# Mutating an antibody Fv against a DUF5678 protein

The target is a DUF5678 domain-containing protein from Cytophagia: MINNSSHNWINNNKQRLRYYKRKYIAYTLEDGIIAYNDELQDLPIEAKKIKEHFVVHYVNPLMFKTRILPIHFKTVKTHD

The starting Fv, numbered sequentially along each chain: VH: EVQLVESGGGLVKPGGSLKLSCAASGFTLDVVYMSWVRQTPEKRLEWVAMIRIGTGTTYYPDSVKGRFTISRDNAKNTLYLQMSSLRSEDTAMYYCARHDPKPPLDYWGQGTLVTVSA VL: DIQMTQSPASQSASLGESVTITCLASQTVDEILAWYQQKPGKSPQLLIYAADLLQDGVPSRFSGSGSGTKFSFKISSLQAEDFVSYYCQQEEEYPWTFGGGTKLEIK

Here is the predicted structure of the unmutated complex.
């Protein structure tokens, strides 16, 4: 998994991520979103049934607002 | 190809019970969310049950809570809806539907008719 | 529960015209609103999700807009196959609820 590719995936898919606001998603570069959950603790368990490696990301609603200089939001990742 | 096929509908008297089945193919039930949605004779759509297959967590609206139970058999790749204490207002076409993690759903079965009549 | 009020309940129009259908939510559903088409004898089919995103394979004459509590669905240049029923649905909050439907009829 490459950090630059993960950043690009989130930015390239920003519009469809509106559907997942306030949820955790698991995604891969190949398949896109493979699972989502309101709660973080169950998400990796569900995602592992599909892929061995995936990235976990919280879809913070603030990423969709007009840019305000510069508040950086934390991305949660899972490595297998 | 994803397919969902419902069965088990029929005529039942008020107070009775019925168990619906939804056979899934083209995907494994392990990792998706599944719902039952019904359509009344007046053509209104009502969501009546959802299960997160991976955790087994279930959700129901108040209109059916305590009377309907959603469940699955992963070995048979089949979703169920156990209905009890049926009322005439439960008369509807019952669809199962998949909530794909990709946006959004939309594999619905063809439906199975439940008629609750004295 | 979030109530979805869909209007009109029925609408007549001619081929090539445009129509707009509205859904009002009793409280905000943010952008988490879908539109479905249902042909007679068939199950509903998703057209639009997240208020304005077209599902793959849906013709561009279908569009959606809105956020919060008021949402619009528009069909431009009506085709014969479009004279069927349409439903909105919110997925912001359980229980997920549908609008009452709109039957589109050829004039």
């Amino acid at each position: 998994m490459i950090n630059n590719s993960s950043h690009n995936w989130i930015n390239n898919n920003k519009q469809r991520l509106r559907y997942y606001k306030r949820k955790y998603i698991a995604y891969t570069l190949e398949d896109g979103i493979i699972a989502y959950n309101d709660e973080l603790q169950d998400l990796p368990i569900e995602a592992k049934k599909i892929k061995e490696h995936f990235v976990v990301h919280y879809v913070n609603p603030l990423m969709f607002k007009t840019r305000i200089l510069p508040i950086h939001f934390k991305t949660v990742k899972t490595h297998d | 190809e994803v397919q969902l096929v419902e069965s088990g509908g029929g005529l039942v008297k008020p107070g009775g019970s019925l168990k619906l089945s939804c056979a899934a193919s083209g995907f494994t039930l392990d990792v998706v969310y599944m719902s039952w949605v019904r359509q009344t004779p007046e053509k209104r759509l009502e969501w009546v049950a959802m299960i997160r297959i991976g955790t087994g967590t279930t959700y129901y609206p108040d209109s059916v809570k305590g009377r309907f139970t959603i469940s699955r058999d992963n070995a048979k790749n089949t979703l169920y809806l156990q209905m009890s204490s049926l009322r005439s207002e439960d008369t509807a076409m019952y669809y199962c539907a998949r909530h794909d993690p990709k946006p959004p759903l939309d594999y619905w079965g063809q439906g199975t008719l439940v008629t609750v009549s004295a | 529960d979030i109530q979805m009020t869909q209007s009109p309940a029925s609408q007549s129009a001619s081929l090539g015209e445009s129509v707009t259908i509205t859904c009002l939510a009793s409280q905000t559903v943010d952008e988490i609103l879908a539109w479905y088409q249902q042909k007679p004898g068939k199950s509903p089919q998703l057209l639009i999700y997240a208020a304005d995103l077209l599902q793959d394979g849906v013709p561009s004459r279908f569009s959606g807009s809105g956020s919060g509590t008021k949402f619009s669905f528009k069909i431009s240049s009506l085709q014969a196959e479009d004279f069927v029923s349409y439903y909105c649905q919110q997925e912001e909050e359980y229980p997920w609820t549908f609008g009452g439907g709109t039957k589109l009829e050829i004039k």

All structures and effects described here are model predictions, and none has been tested experimentally.

Mutant 1. Heavy-chain V32→L, I53→T, D100→S and L105→R are together predicted to be helpful. The longer L32 reaches target A35 and Y36, while R105 hydrogen-bonds to target Y19 and Y20; neither position made steady contact before. T53 and S100 make none, and heavy-chain Y33 and P101 lose hydrogen bonds. The new contacts may outweigh these losses, though no single mutation can be credited. This mutant becomes the parent.

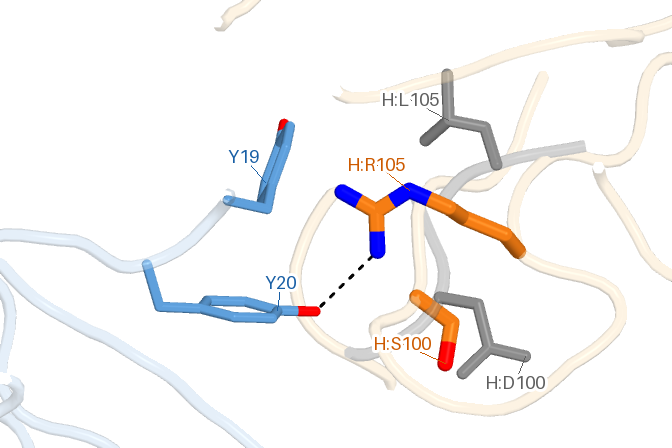
Heavy-chain L105→R and D100→S near target Y19 and Y20, with old side chains gray, new ones orange and target residues blue. Only one of the repeated predictions is pictured each time, with dashes for its possible hydrogen bonds; the text goes by what most predictions agree on, which may be fewer bonds.

Mutant 2. Heavy-chain V31→A and K102→R, with light-chain E31→Y and W96→F, are strongly disfavored by the calculation. No reliable binding mode emerges. In the parent, K102 forms a salt bridge with target D31, and E31 with target R18 and K21. Arginine keeps its position positive, but tyrosine removes a negative charge, making E31→Y a plausible suspect.

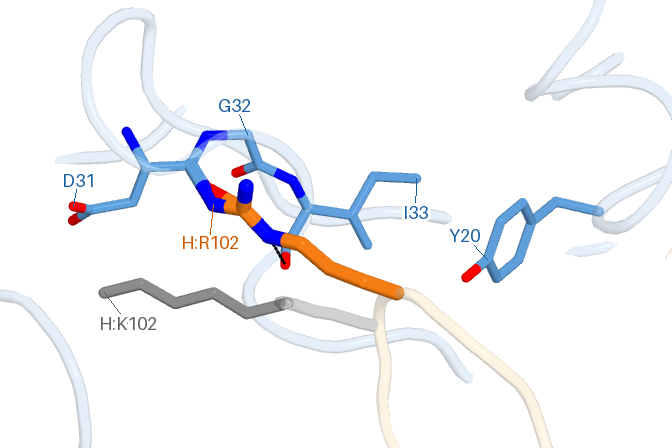
Heavy-chain K102→R with target Y20, D31, G32 and I33.

Mutant 3. Light-chain I32→V and L53→D give what is expected to be a weaker binder. V32 still rests against target Y19, but D53 gives up leucine's contact with target Q15 and only grazes R16. The antibody shifts, and heavy-chain R105 loses its hydrogen bond to target Y20. Even beside an arginine, an acid may not make up for lost nonpolar surface.

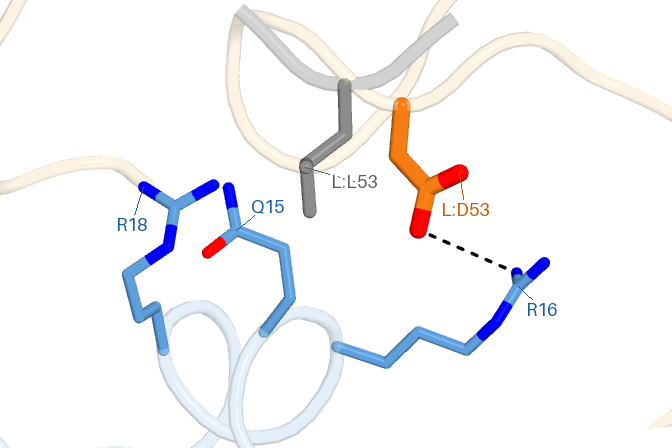
Light-chain L53→D with target Q15, R16 and R18.

Mutant 4. Heavy-chain G54→T with light-chain Y49→L is predicted to be harmless, but no improvement. Threonine keeps glycine's backbone hydrogen bond to target K49, adds one to E46 and touches I50. L49 lies closer against target Y19 than tyrosine did. However, light-chain A50 leaves that ring and light-chain E92 loses its salt bridge to target R22, so gains and losses may cancel. The parent stays.

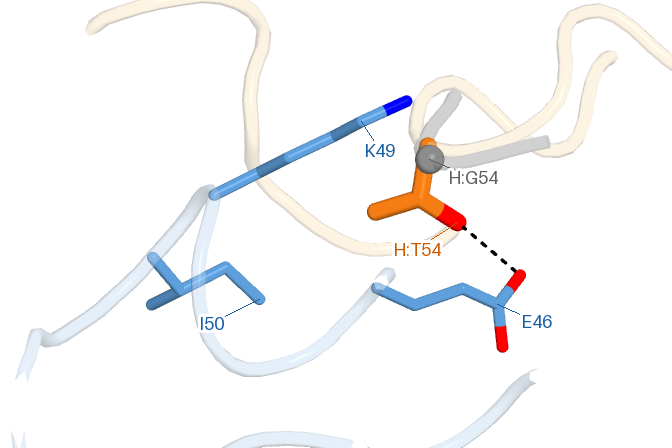
Heavy-chain G54→T with target E46, K49 and I50.

Mutant 5. For heavy-chain L29→F and M34→E, the predicted effect is positive. Neither position steadily touches the target before or after, so the benefit is probably indirect, perhaps through loop positioning. Heavy-chain D30 and T55 now meet target I50 and I45, respectively, and heavy-chain P101 regains its backbone hydrogen bond to target Y20, although heavy-chain G54 and R105 lose hydrogen bonds. Both mutations are carried forward.

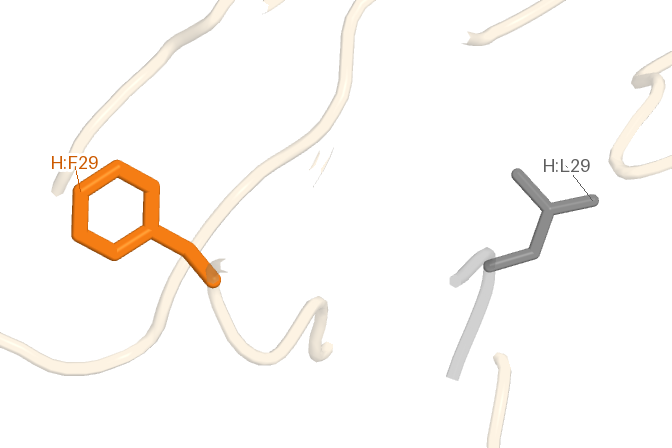
Heavy-chain L29→F, with no target residue close enough to draw.

Mutant 6. Heavy-chain R52→N alone is predicted to be very harmful. Arginine hydrogen-bonds to the backbone of target Y36 and forms a salt bridge with E46, linking a strand and a helix. With asparagine, the model cannot place the antibody reliably. A short, neutral side chain presumably lacks the reach and charge for this job.

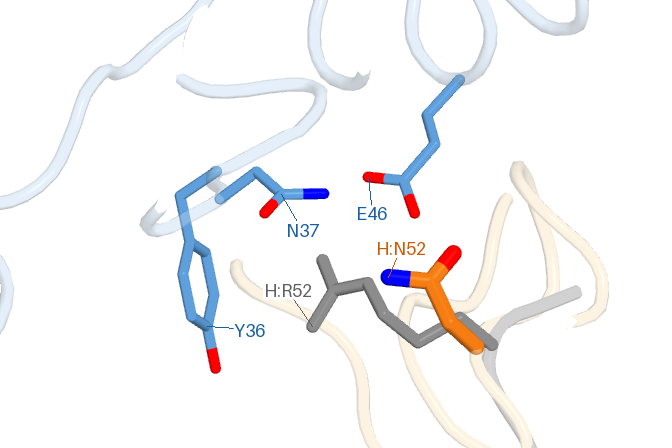
Heavy-chain R52→N overlaid on the parent's pose, with target Y36, N37 and E46.

Mutant 7. The calculation strongly disfavors light-chain E31→N with Y49→D. Glutamate's salt bridges to target R18 and K21 dwindle to glancing contacts with asparagine. D49 still touches target Y19, but puts a charge where an aromatic ring was. Both lost charge pairing and a costly burial of aspartate could contribute.

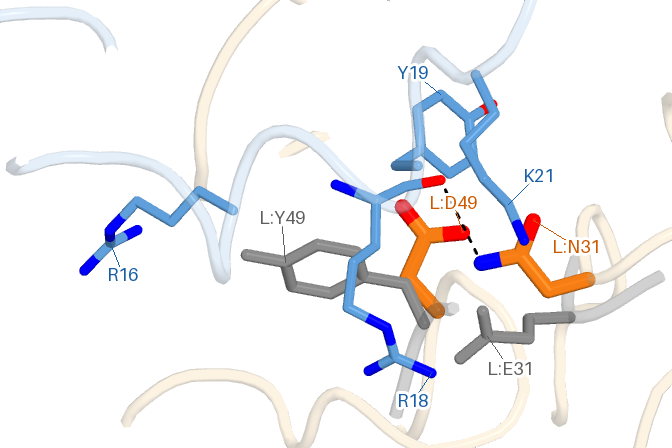
Light-chain E31→N and Y49→D with target R16, R18, Y19 and K21.

Mutant 8. With heavy-chain L32→I and light-chain L53→V, a much weaker binder is expected. I32 keeps leucine's contacts with target A35 and Y36 but loses E46. Position 53 only skims the target with either side chain. These small differences do not explain so large a decline.

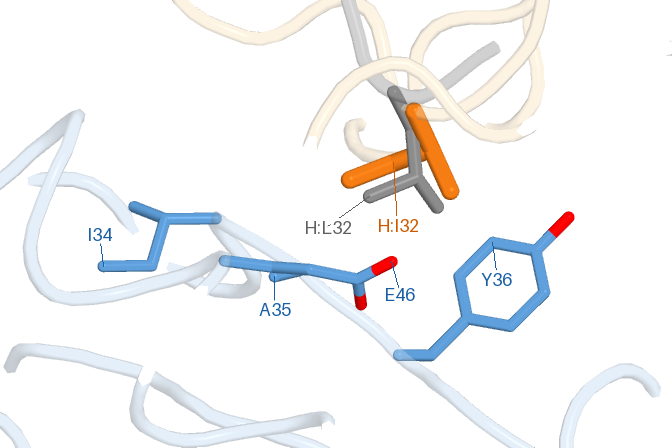
Heavy-chain L32→I with target I34, A35, Y36 and E46.

Mutant 9. Heavy-chain Y33→W and light-chain E31→W have a strongly negative predicted effect. Position 33 remains marginal to the interface. W31 spreads over target R18, K21 and F64 and hydrogen-bonds to the R18 backbone, but glutamate's salt bridges are gone. Although light-chain E92 picks up target K21, broad aromatic contact seems a poor replacement for charge at this basic patch.

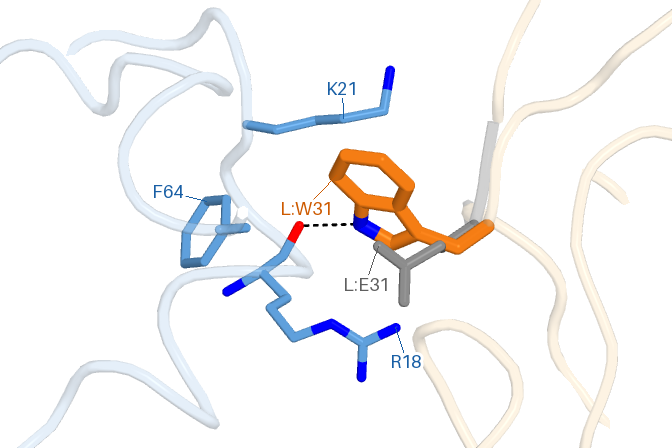
Light-chain E31→W with target R18, K21 and F64.

Mutant 10. Heavy-chain D30→E with light-chain D52→Y is predicted to be harmful. E30 touches target I50 just as aspartate did. Y52 trades a salt bridge with target R18 for a hydrogen bond and packing, which may be the poorer match for arginine. Elsewhere, heavy-chain H99 engages target Y36, while heavy-chain P101 and K102 loosen their hold on target I33 and D31.

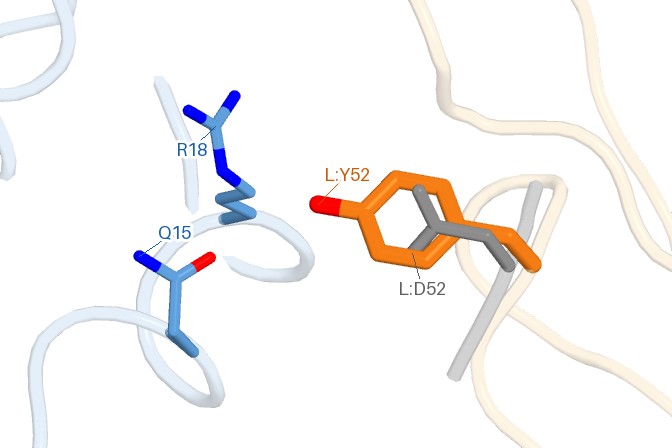
Light-chain D52→Y with target Q15 and R18.

Mutant 11. Combining heavy-chain L32→Y with light-chain D30→Q, I32→D and D52→I is heavily disfavored by the calculation. No dependable complex is obtained, so explanations rest on the parent. There, D30 pairs with target K21 and R22, D52 pairs with R18, and I32 lies against Y19. The mutations neutralize those acids, put a charge beside the ring and may crowd target A35 and Y36 with tyrosine.

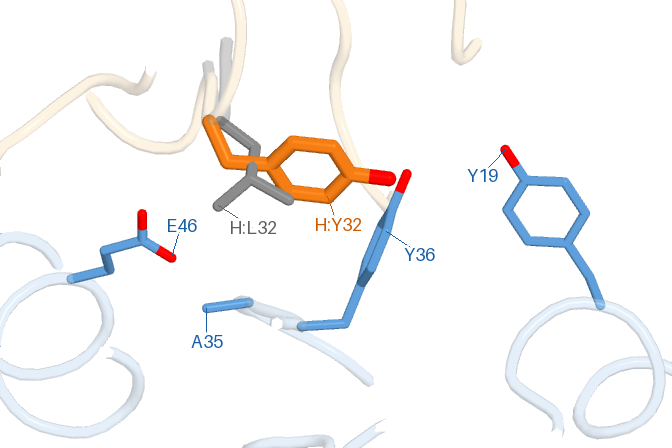
Heavy-chain L32→Y overlaid on the parent's pose, with target Y19, A35, Y36 and E46.

Mutant 12. Heavy-chain D30→S and L32→V leave the prediction essentially unchanged. Serine keeps the contact with target I50 and adds packing and a hydrogen bond to the I34 backbone. Valine retains target Y36 but no longer reaches A35 or E46. One mutation may offset the other, and valine's tolerance argues against blaming side-chain branching alone for mutant 8. The parent is retained.

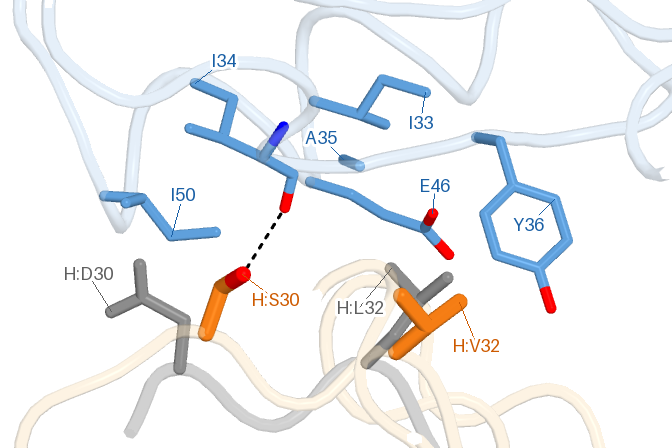
Heavy-chain L32→V and D30→S with target I34, A35, Y36, E46 and I50.

Mutant 13. Heavy-chain P103→R and P104→F yield what is expected to be a stronger binder. Neither proline made steady contact, and R103 makes none, but F104 settles against target Y19 and Y20. Heavy-chain H99 gains a hydrogen bond to target Y36 and heavy-chain K102 a salt bridge to target D31, while heavy-chain D30 and P101 lose contacts. Aromatic packing and a loop freed of these prolines could both help. This is the new parent.

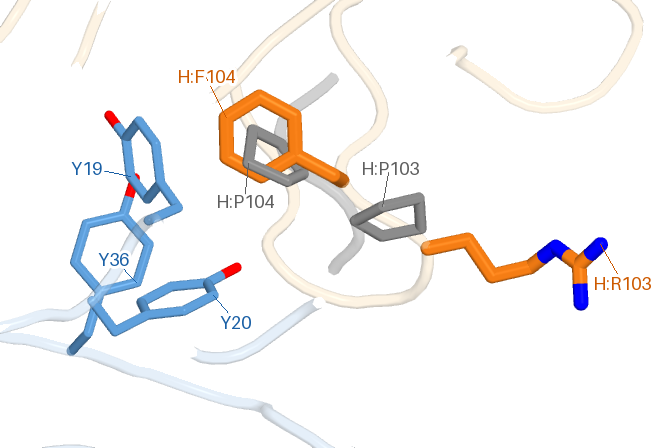
Heavy-chain P104→F and P103→R with target Y19, Y20 and Y36.

Mutant 14. The predicted effect of heavy-chain T55→Y with light-chain E31→K is sharply negative. The model finds no convincing placement. Threonine fitted against target D42, I45 and E46, where tyrosine may be too bulky. Lysine brings a positive charge to the position that paired with target R18 and K21, likely turning attraction into repulsion.

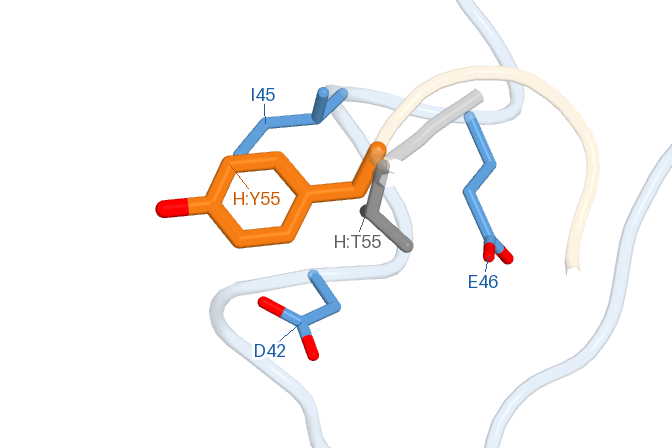
Heavy-chain T55→Y overlaid on the parent's pose, with target D42, I45 and E46.

Mutant 15. Heavy-chain L32→P, G54→T and P101→S, plus light-chain L53→I, are predicted to be severely harmful. The binding mode becomes uncertain. P32 may distort the loop that met target A35, Y36 and E46, while S101 removes a nonpolar ring from target I33, I34 and Y36. G54→T was tolerated in mutant 4, and L53→I is a conservative change beside target R16, so these seem less likely causes.

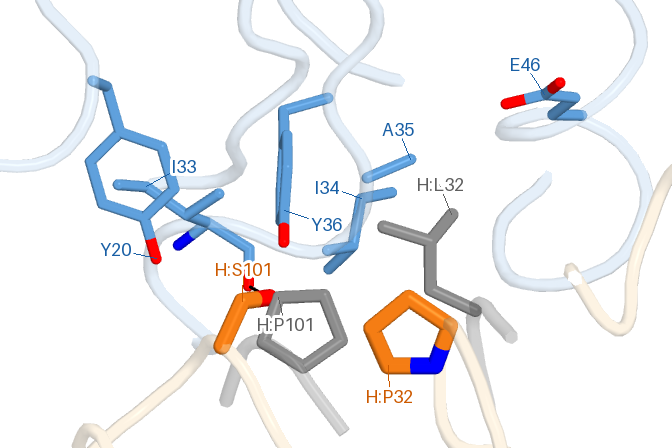
Heavy-chain P101→S and L32→P with target Y20, I33, I34, A35, Y36 and E46.

Mutant 16. Heavy-chain D106→R alone is favored by the calculation. Aspartate had no steady target contact, and arginine only brushes target Y19. That hardly explains the gain, which might instead come from altered loop shape or electrostatics. The mutation is kept.

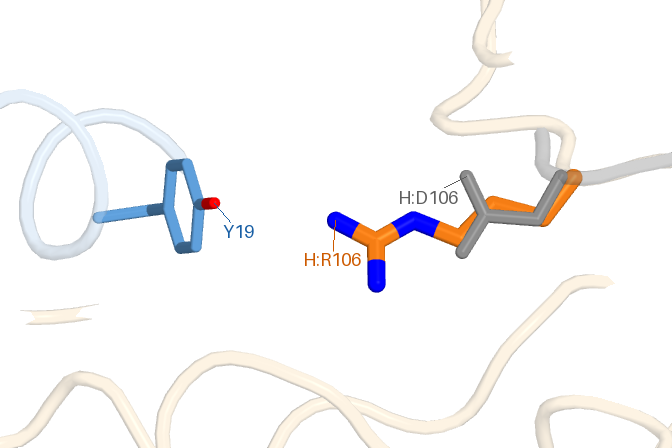
Heavy-chain D106→R with target Y19.

Mutant 16 is the best design overall and is predicted to be a much stronger binder than the starting Fv. It carries heavy-chain L29→F, V32→L, M34→E, I53→T, D100→S, P103→R, P104→F, L105→R and D106→R, with the light chain unchanged.

Its sequence is: VH: EVQLVESGGGLVKPGGSLKLSCAASGFTFDVLYESWVRQTPEKRLEWVAMIRTGTGTTYYPDSVKGRFTISRDNAKNTLYLQMSSLRSEDTAMYYCARHSPKRFRRYWGQGTLVTVSA VL: DIQMTQSPASQSASLGESVTITCLASQTVDEILAWYQQKPGKSPQLLIYAADLLQDGVPSRFSGSGSGTKFSFKISSLQAEDFVSYYCQQEEEYPWTFGGGTKLEIK

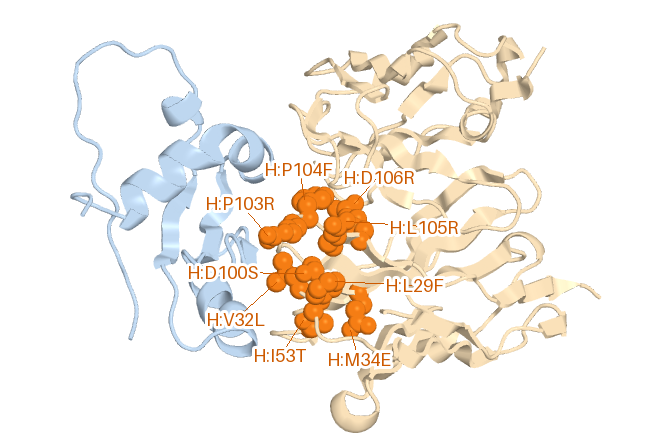
The final complex, with the target pale blue, the antibody pale orange and side chains that differ from the start as orange spheres.

Against this target, the predictions favor acids at light-chain 30, 31, 52 and 92, facing the basic patch of target R18, K21 and R22. Every mutant replacing light-chain E31 fares much worse, although each also carries other mutations. Target Y19 suits nonpolar neighbors, namely heavy-chain F104 and light-chain I32 and A50, plus a hydrogen bond from light-chain E91.

Target I33 through Y36 favor compact hydrophobic partners, heavy-chain L32 and P101, with heavy-chain H99 hydrogen-bonding to Y36. Target E46 and D31 are met by long, basic side chains, heavy-chain R52 and K102, and the case for R52 rests on a single mutation. Heavy-chain T55 and light-chain L53 cover the helical edges.

The predictions argue most clearly against shortening and neutralizing heavy-chain R52 or removing the light-chain acids. More tentatively, they disfavor aspartate beside target Y19, tyrosine at heavy-chain 55, and tyrosine or proline at heavy-chain 32. The predicted gains all come from heavy-chain positions that had little or no target contact, with the charge pairs left in place.